Designing a minibinder against a Gfa-like protein

The target is a Gfa-like protein from Alphaproteobacteria, and the binder is a helical minibinder of 82 residues.

Target sequence: MPTAEFNVPIEGGCTCGAVRYVSTAAPVWSANCHCHACQAGSGAPFVSAISVPANAITVTGERVEFQRMSESGNGVTTALCARCGTRIHAQSQGNTALLNLFASTLDQPEAFTPISNVYVSEKAHWVTLDPDIPAFEKMPG

Starting binder: GRLSQEEFERRLAAQRAKLPPEDFDRHAIMVVMAKGGPEAVDALEEFFRDNAGKASPETRRRRERALREARRFLERRRRRRQ

The predicted pose of the binder on its target:
């Protein structure tokens, strides 16, 4: 399946423009996450995100952070634009080397192609998966 | 488009130095399944084998399971496209 590639630097931000980010690295992961926390937190049946090295990203603008405990027992911090509420990024305390950027905030969303569906054990029953994208009950590995 | 074998190997090597071991394993498996083929799975298996002495038994089991699932996934995808 042909896919667009991300051009580095990768840029994006919130709806109102107050929060912007720039990643100097290409994503190391792109996924649809079907876990219940992602469903509840977004109001959507899954969230789409890319993961970039945390040391390769600069984020500017005021954010409000919320913390929750994942099913794996690690804290997860989600950051929203303080002005407009757009969900910008999330990070698991079990993996601080990566920062997840929500694909809906990308300046070039056409470059996003998920390479995995994770937490499909919690998938909304009305969502149909592309069988050519690897699917995992939880996280791989 | 799809990654060539050479580009896949180059990206794998570049990411090895940037990621903690568990994140590297996850990334490598995902890329092999999404964009690779049987040759890429074989190359990753050889890489894991060459580095097995520094991996815990739990890590070795996870790697073996992931490689089996990757091969199974790629075979199913190949049959769908025939």

The site combines strand residues of the target, including V28, W29 and L98, with nearby loops and the tail running from P131 to G141. All structures and binding effects here are model predictions, so experiments might show something different.

Each design makes one or two swaps in the best binder so far, called the reference. Swapped residues always belong to the binder.

1. What happens to binding when the binder carries F8->L in helix 1 and F73->W in helix 4? The starting binder has no reliable placement on the target, so neither phenylalanine has contacts to report. Prediction: binding probably improves, and this design becomes the reference. It takes a defined position, with W73 against the target's D132, I133 and P134, while L8 makes no lasting contact. The broader tryptophan ring may help anchor the tail, though neither swap is tested alone.

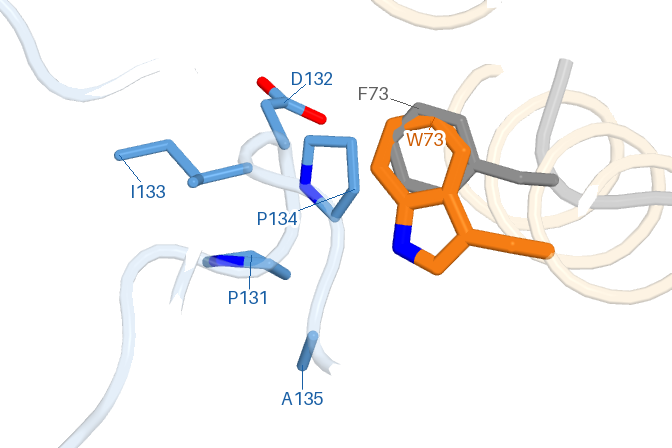
F73->W beside target residues P131 to A135, with the old side chain in gray, the new one in orange and the target's residues in blue. Only one of the repeated predictions is pictured each time, with dashes for its possible hydrogen bonds; only those that persist from model to model count as bonds in the text.

2. Is G1->Q together with R26->N a favourable change? G1 has no steady partner, while R26 in helix 2 rests on the target's W29 and M139 and hydrogen bonds to the P140 backbone. Prediction: neutral, so the reference stays. N26 lies against all three target residues without that bond, and the binder's I29 and A66 now reach P140. The added packing may offset the lost bond.

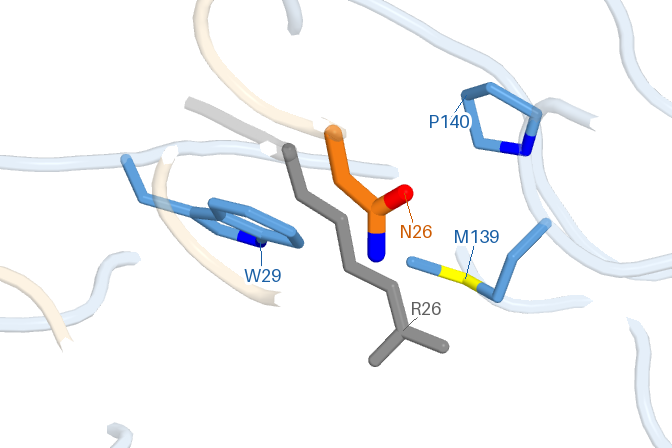
R26->N with the target's W29, M139 and P140.

3. What's the binding outcome of R26->P with R65->Y? These arginines hydrogen bond to the target's backbone at P140 and G141, respectively. Prediction: a large reduction. The binder can no longer be placed with confidence. Proline tends to disrupt a helix, and both arginines holding the tail's end are gone, so either swap could be responsible.

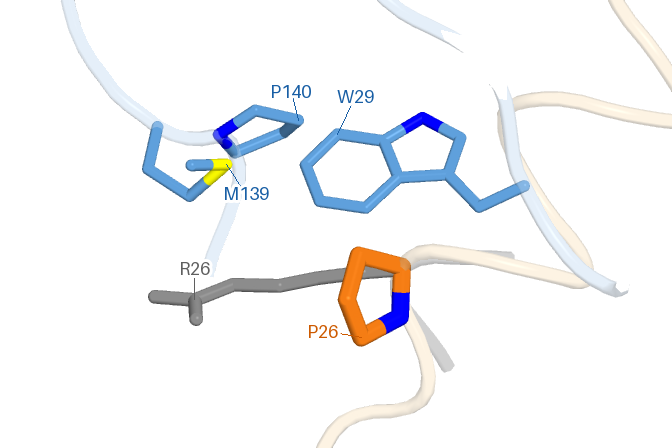
R26->P with the target's W29, M139 and P140.

4. What happens with R26->L and R80->V? R26 meets the target's W29, M139 and P140. R80, late in helix 4, touches the target's P131, bonds to its backbone and forms a salt bridge with D132. Prediction: binding probably deteriorates. No dependable pose emerges, plausibly because two hydrocarbon side chains cannot replace the arginines' polar links.

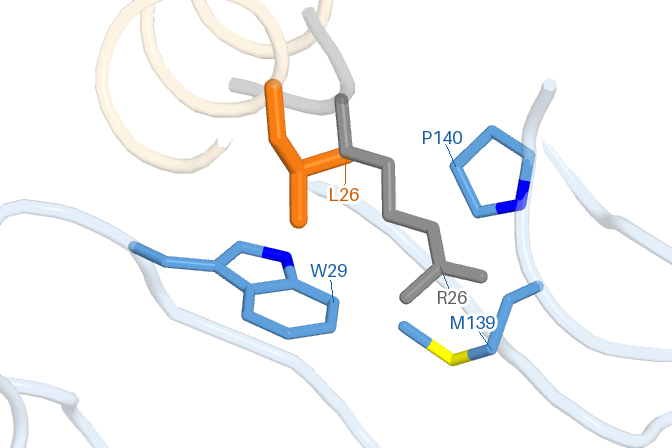
R26->L with the target's W29, M139 and P140.

5. Is E22->S favourable for binding? This helix 2 glutamate has no consistent contact with the target. Prediction: no, unfavourable. The binder's position becomes uncertain, which the contacts do not explain. Serine's weaker preference for helices is one possible cause.

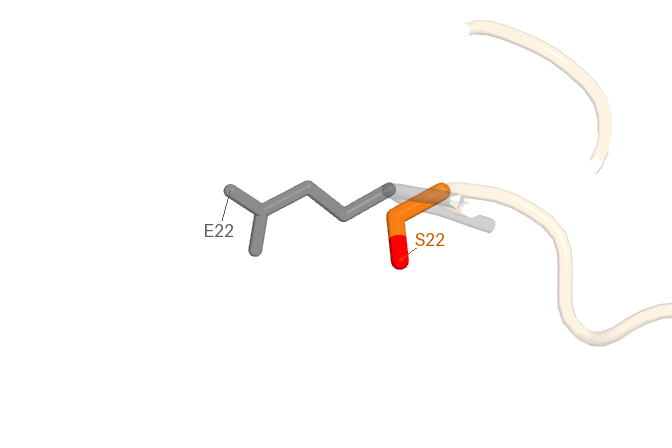
E22->S, with no target residue near enough to draw.

6. What's the outcome of L19->I with R77->E? L19 sits in a loop against the target's L98, and R77 in helix 4 grazes its D132. Prediction: a large reduction in binding, with no trustworthy pose. Glutamate may repel the acidic D132, or isoleucine, which branches closer to the backbone, may suit the loop poorly.

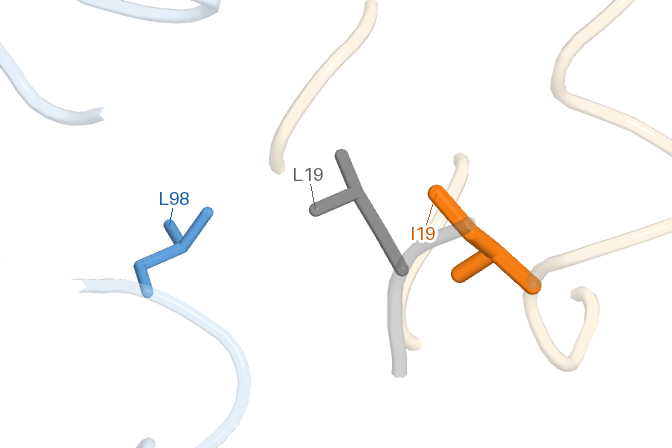
L19->I near the target's L98, with the variant laid onto the earlier design's pose.

7. What happens when the binder carries R26->N and H27->A? In helix 2, R26 meets the target's W29, M139 and P140, and H27 leans on its V28 and W29. Prediction: binding probably improves greatly, and both swaps enter the reference. N26 sits against W29, M139 and P140, and A27 still touches W29. The binder's I29 gains the target's F136 and P140, although R65 loses its bond to G141. Since R26->N is neutral alongside G1->Q, the alanine looks important, perhaps because a smaller side chain lets the helix settle around the bulky W29.

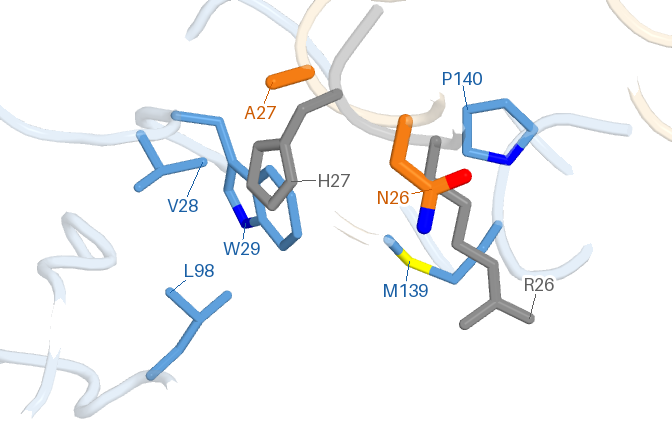
R26->N and H27->A with the target's V28, W29, L98, M139 and P140.

8. Is R11->Y a favourable change? R11, in helix 1, makes no lasting contact with the target. Prediction: yes, favourable, and the swap is carried forward. Y11 lies against the target's M1 and P2 and hydrogen bonds to the V28 backbone, while the binder's L3, V31 and K35 also pick up P2. This lone swap earns the credit, probably because tyrosine offers both a ring for nonpolar packing and a hydroxyl for bonding.

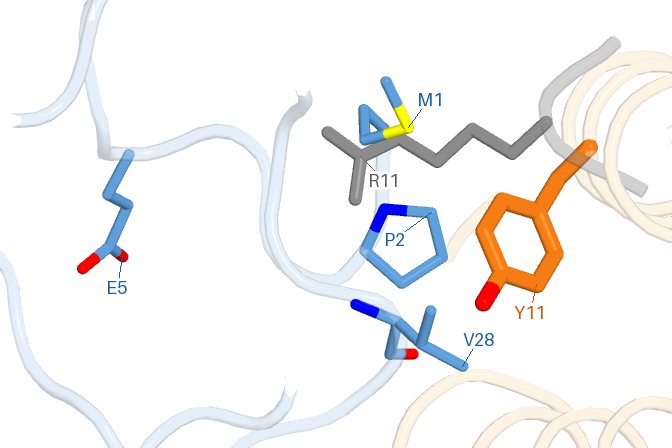
R11->Y with the target's M1, P2, E5 and V28.

9. What's the binding outcome of P20->L with V31->L? The loop residue P20 touches the target's A97, and V31 in helix 2 touches its P2. Prediction: no meaningful shift, and the reference is unchanged. L20 keeps A97, while L31 only brushes the target's I115. The binder's L3 and Y11 lose P2, and Y11 loses its bond to V28. The contacts leave it unclear why these losses cost so little.

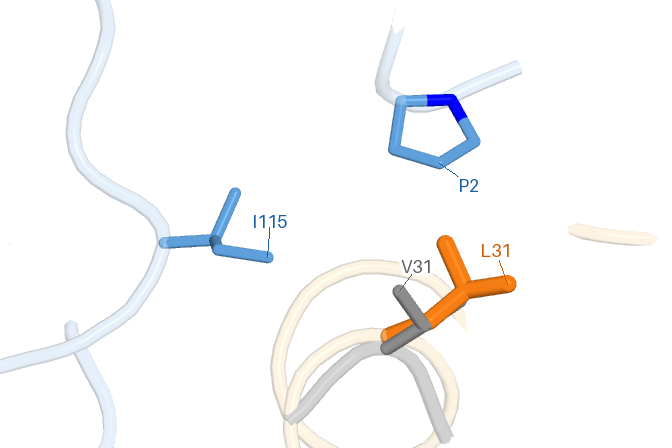
V31->L with the target's P2 and I115.

10. What happens with Q15->V and R65->S? Q15 in helix 1 has no regular target partner, and R65 in helix 4 rests against the target's G141. Prediction: binding probably deteriorates. V15 skims the target's V28, S65 still meets G141, and the binder's L19 gains L98, so the contacts offer little explanation. Both new residues are poorer helix formers, and removing a positive charge near the target's C terminus may also matter.

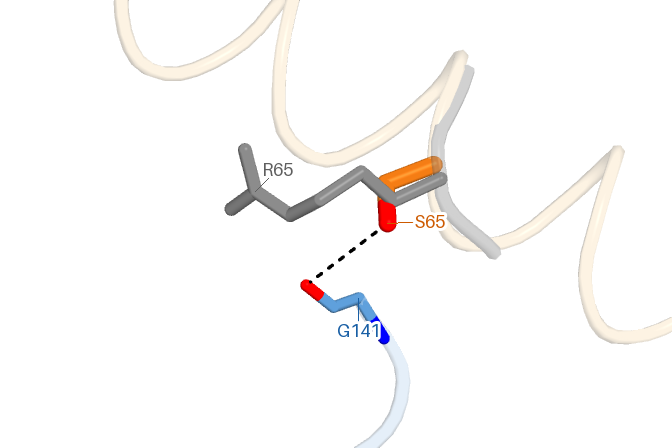
R65->S with the target's G141.

11. Is P20->R with A66->K favourable? P20 lies on the target's A97, and A66 in helix 4 lies on its P140. Prediction: no, unfavourable. R20 moves to the target's N95, K66 adds a bond to the P140 backbone, and N26 adds one to G141. However, the binder's M30 leaves F136 and its R65 leaves G141. The long, charged side chains may disturb the fit by more than the new hydrogen bonds repay.

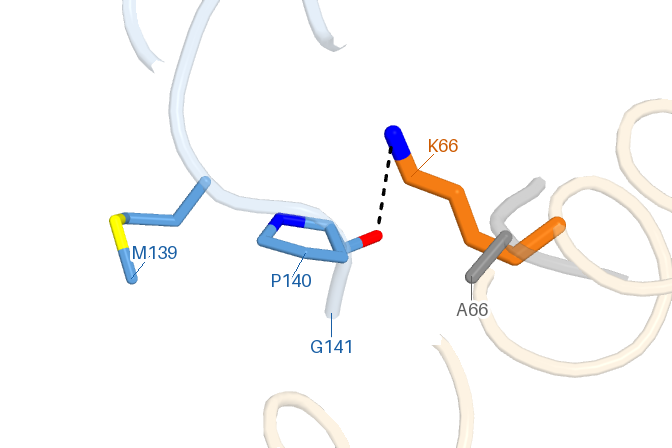
A66->K with the target's M139, P140 and G141.

12. What's the outcome of E69->V with R77->N, both in helix 4? E69 presses on the target's F136 and bonds to the G141 backbone, while R77 just reaches D132. Prediction: a large reduction in binding. V69 has no stable contact, and N77 only grazes the target's P131. The binder's L3, M30 and R65 also lose contacts. Valine is probably too short and nonpolar to do glutamate's job, though the other swap may contribute.

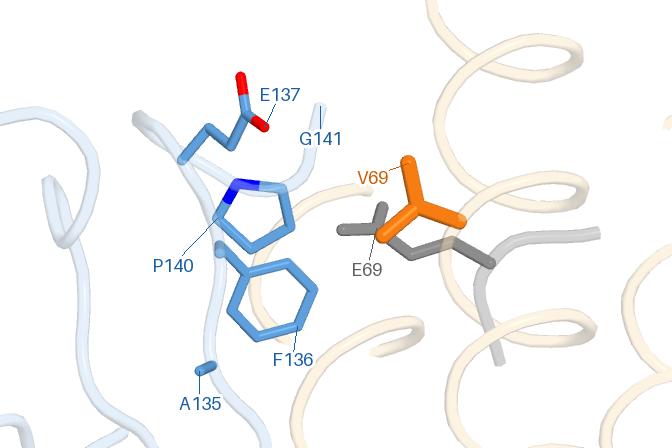
E69->V with the target's A135, F136, E137, P140 and G141.

13. What happens when the binder carries Y11->I and P20->T? Y11 engages the target's M1, P2 and V28, and P20 touches its A97. Prediction: binding probably deteriorates. Neither new residue holds a target contact, and the binder's L3 and V31 let go of P2, although R65 regains its bond to G141. Losing the tyrosine's reach and hydroxyl is a likely cause, and the loop may also loosen without proline.

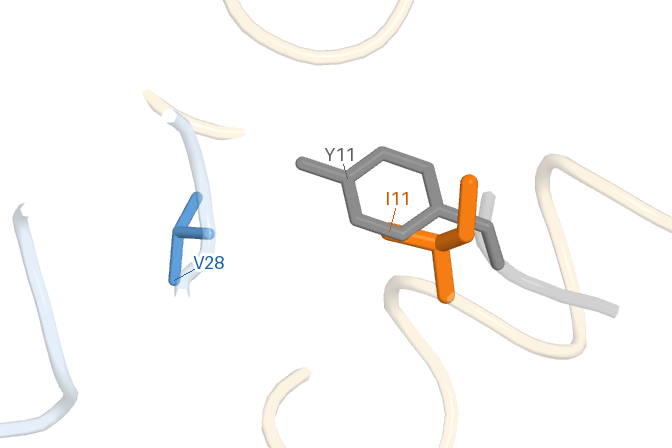
Y11->I near the target's V28, with the old binder laid onto the new pose.

14. Is N26->M with K35->V a favourable change to helix 2? N26 sits against the target's W29, M139 and P140, and K35 against its P2. Prediction: no, strongly unfavourable. M26 keeps the same neighbours, but V35 hardly reaches P2. The binder's I29 loses the target's F136 and P140, and M30 loses F136. The longer methionine may push the tail away from the helix, or valine may weaken the helix itself.

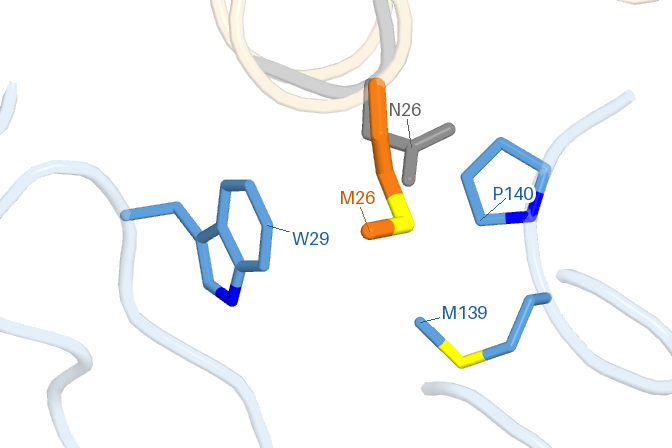
N26->M with the target's W29, M139 and P140.

15. What's the binding outcome of L19->I with N26->A? In this reference L19 touches the target's V28, and N26 touches its W29, M139 and P140. Prediction: a large reduction. I19 keeps V28, but A26 retains only P140, and the binder's L3 and K35 lose P2. Alanine may be too small to span strand and tail. Yet L19->I also accompanies the large drop in design 6, so it is a suspect too.

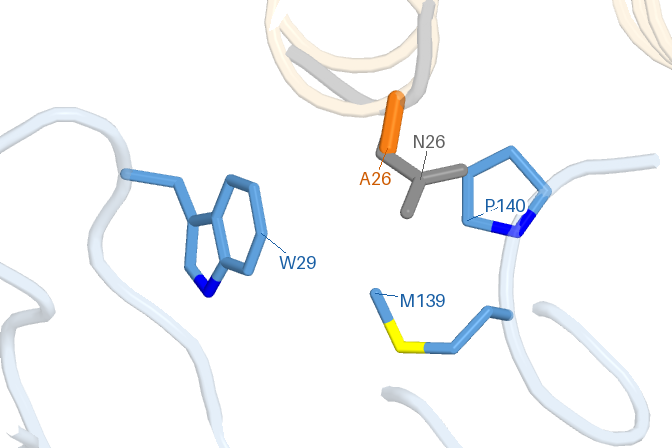
N26->A with the target's W29, M139 and P140.

16. What happens with L3->M and M33->A? L3, in the opening loop, touches the target's P2, and M33 in helix 2 lies on its P134 and F136. Prediction: binding probably improves, making this the reference. M3 reaches the target's M1, and A33 keeps P134. The binder's N26 and R62 now bond to the G141 backbone and E69 to the E137 backbone, while N26, M30 and R65 give up some packing. A smaller residue at 33 may let the tail reseat, though the two swaps cannot be separated.

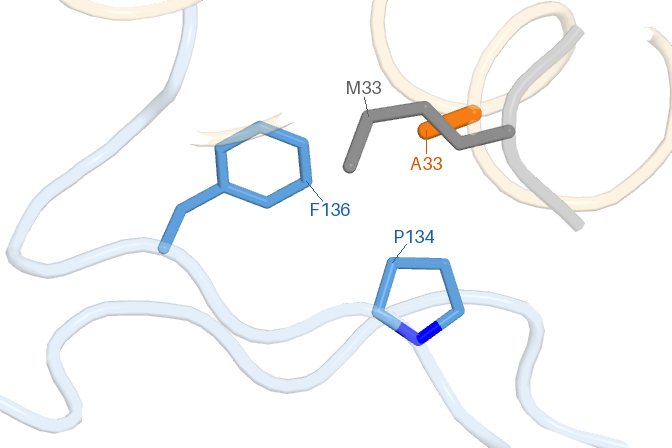
M33->A with the target's P134 and F136.

Design 16 is the best overall, with a confidently modelled interface and far better predicted binding than the start. It carries L3->M, F8->L, R11->Y, R26->N, H27->A, M33->A and F73->W.

Final binder: GRMSQEELERYLAAQRAKLPPEDFDNAAIMVVAAKGGPEAVDALEEFFRDNAGKASPETRRRRERALREARRWLERRRRRRQ

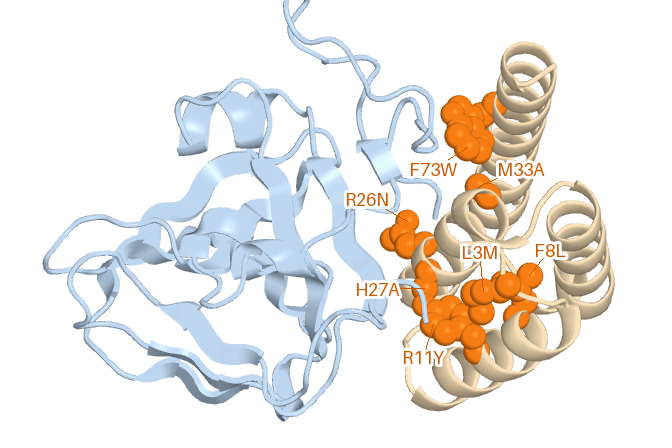
The whole final complex, with the target in pale blue, the binder in pale orange and the side chains that differ from the start as orange spheres.

So what does this target want? Around its W29, the predictions favour compact side chains on binder helix 2, with asparagine at 26 and alanine at 27, supported by D23 and M30. On the same helix, I29 and the small A33 and A34 give the target's P134, F136 and P140 a nonpolar surface to rest on.

Along the tail, they favour a broad aromatic ring at binder position 73 and long polar side chains on helix 4. R62, E69 and R80 bond to the target's backbone, and R80 and R81 pair with its D132. At the target's N terminus, tyrosine at binder position 11 is the most clearly supported choice, with M3 and V31 packing nearby.

The predictions disfavour designs with proline, leucine, methionine or alanine at binder position 26, isoleucine at 19 or lysine at 66, and those that replace the charged residues at 65, 69, 77 or 80. Those warnings all come from paired swaps, so each is tentative. E22->S lowers predicted binding by itself, so even a position with no steady target contact deserves care.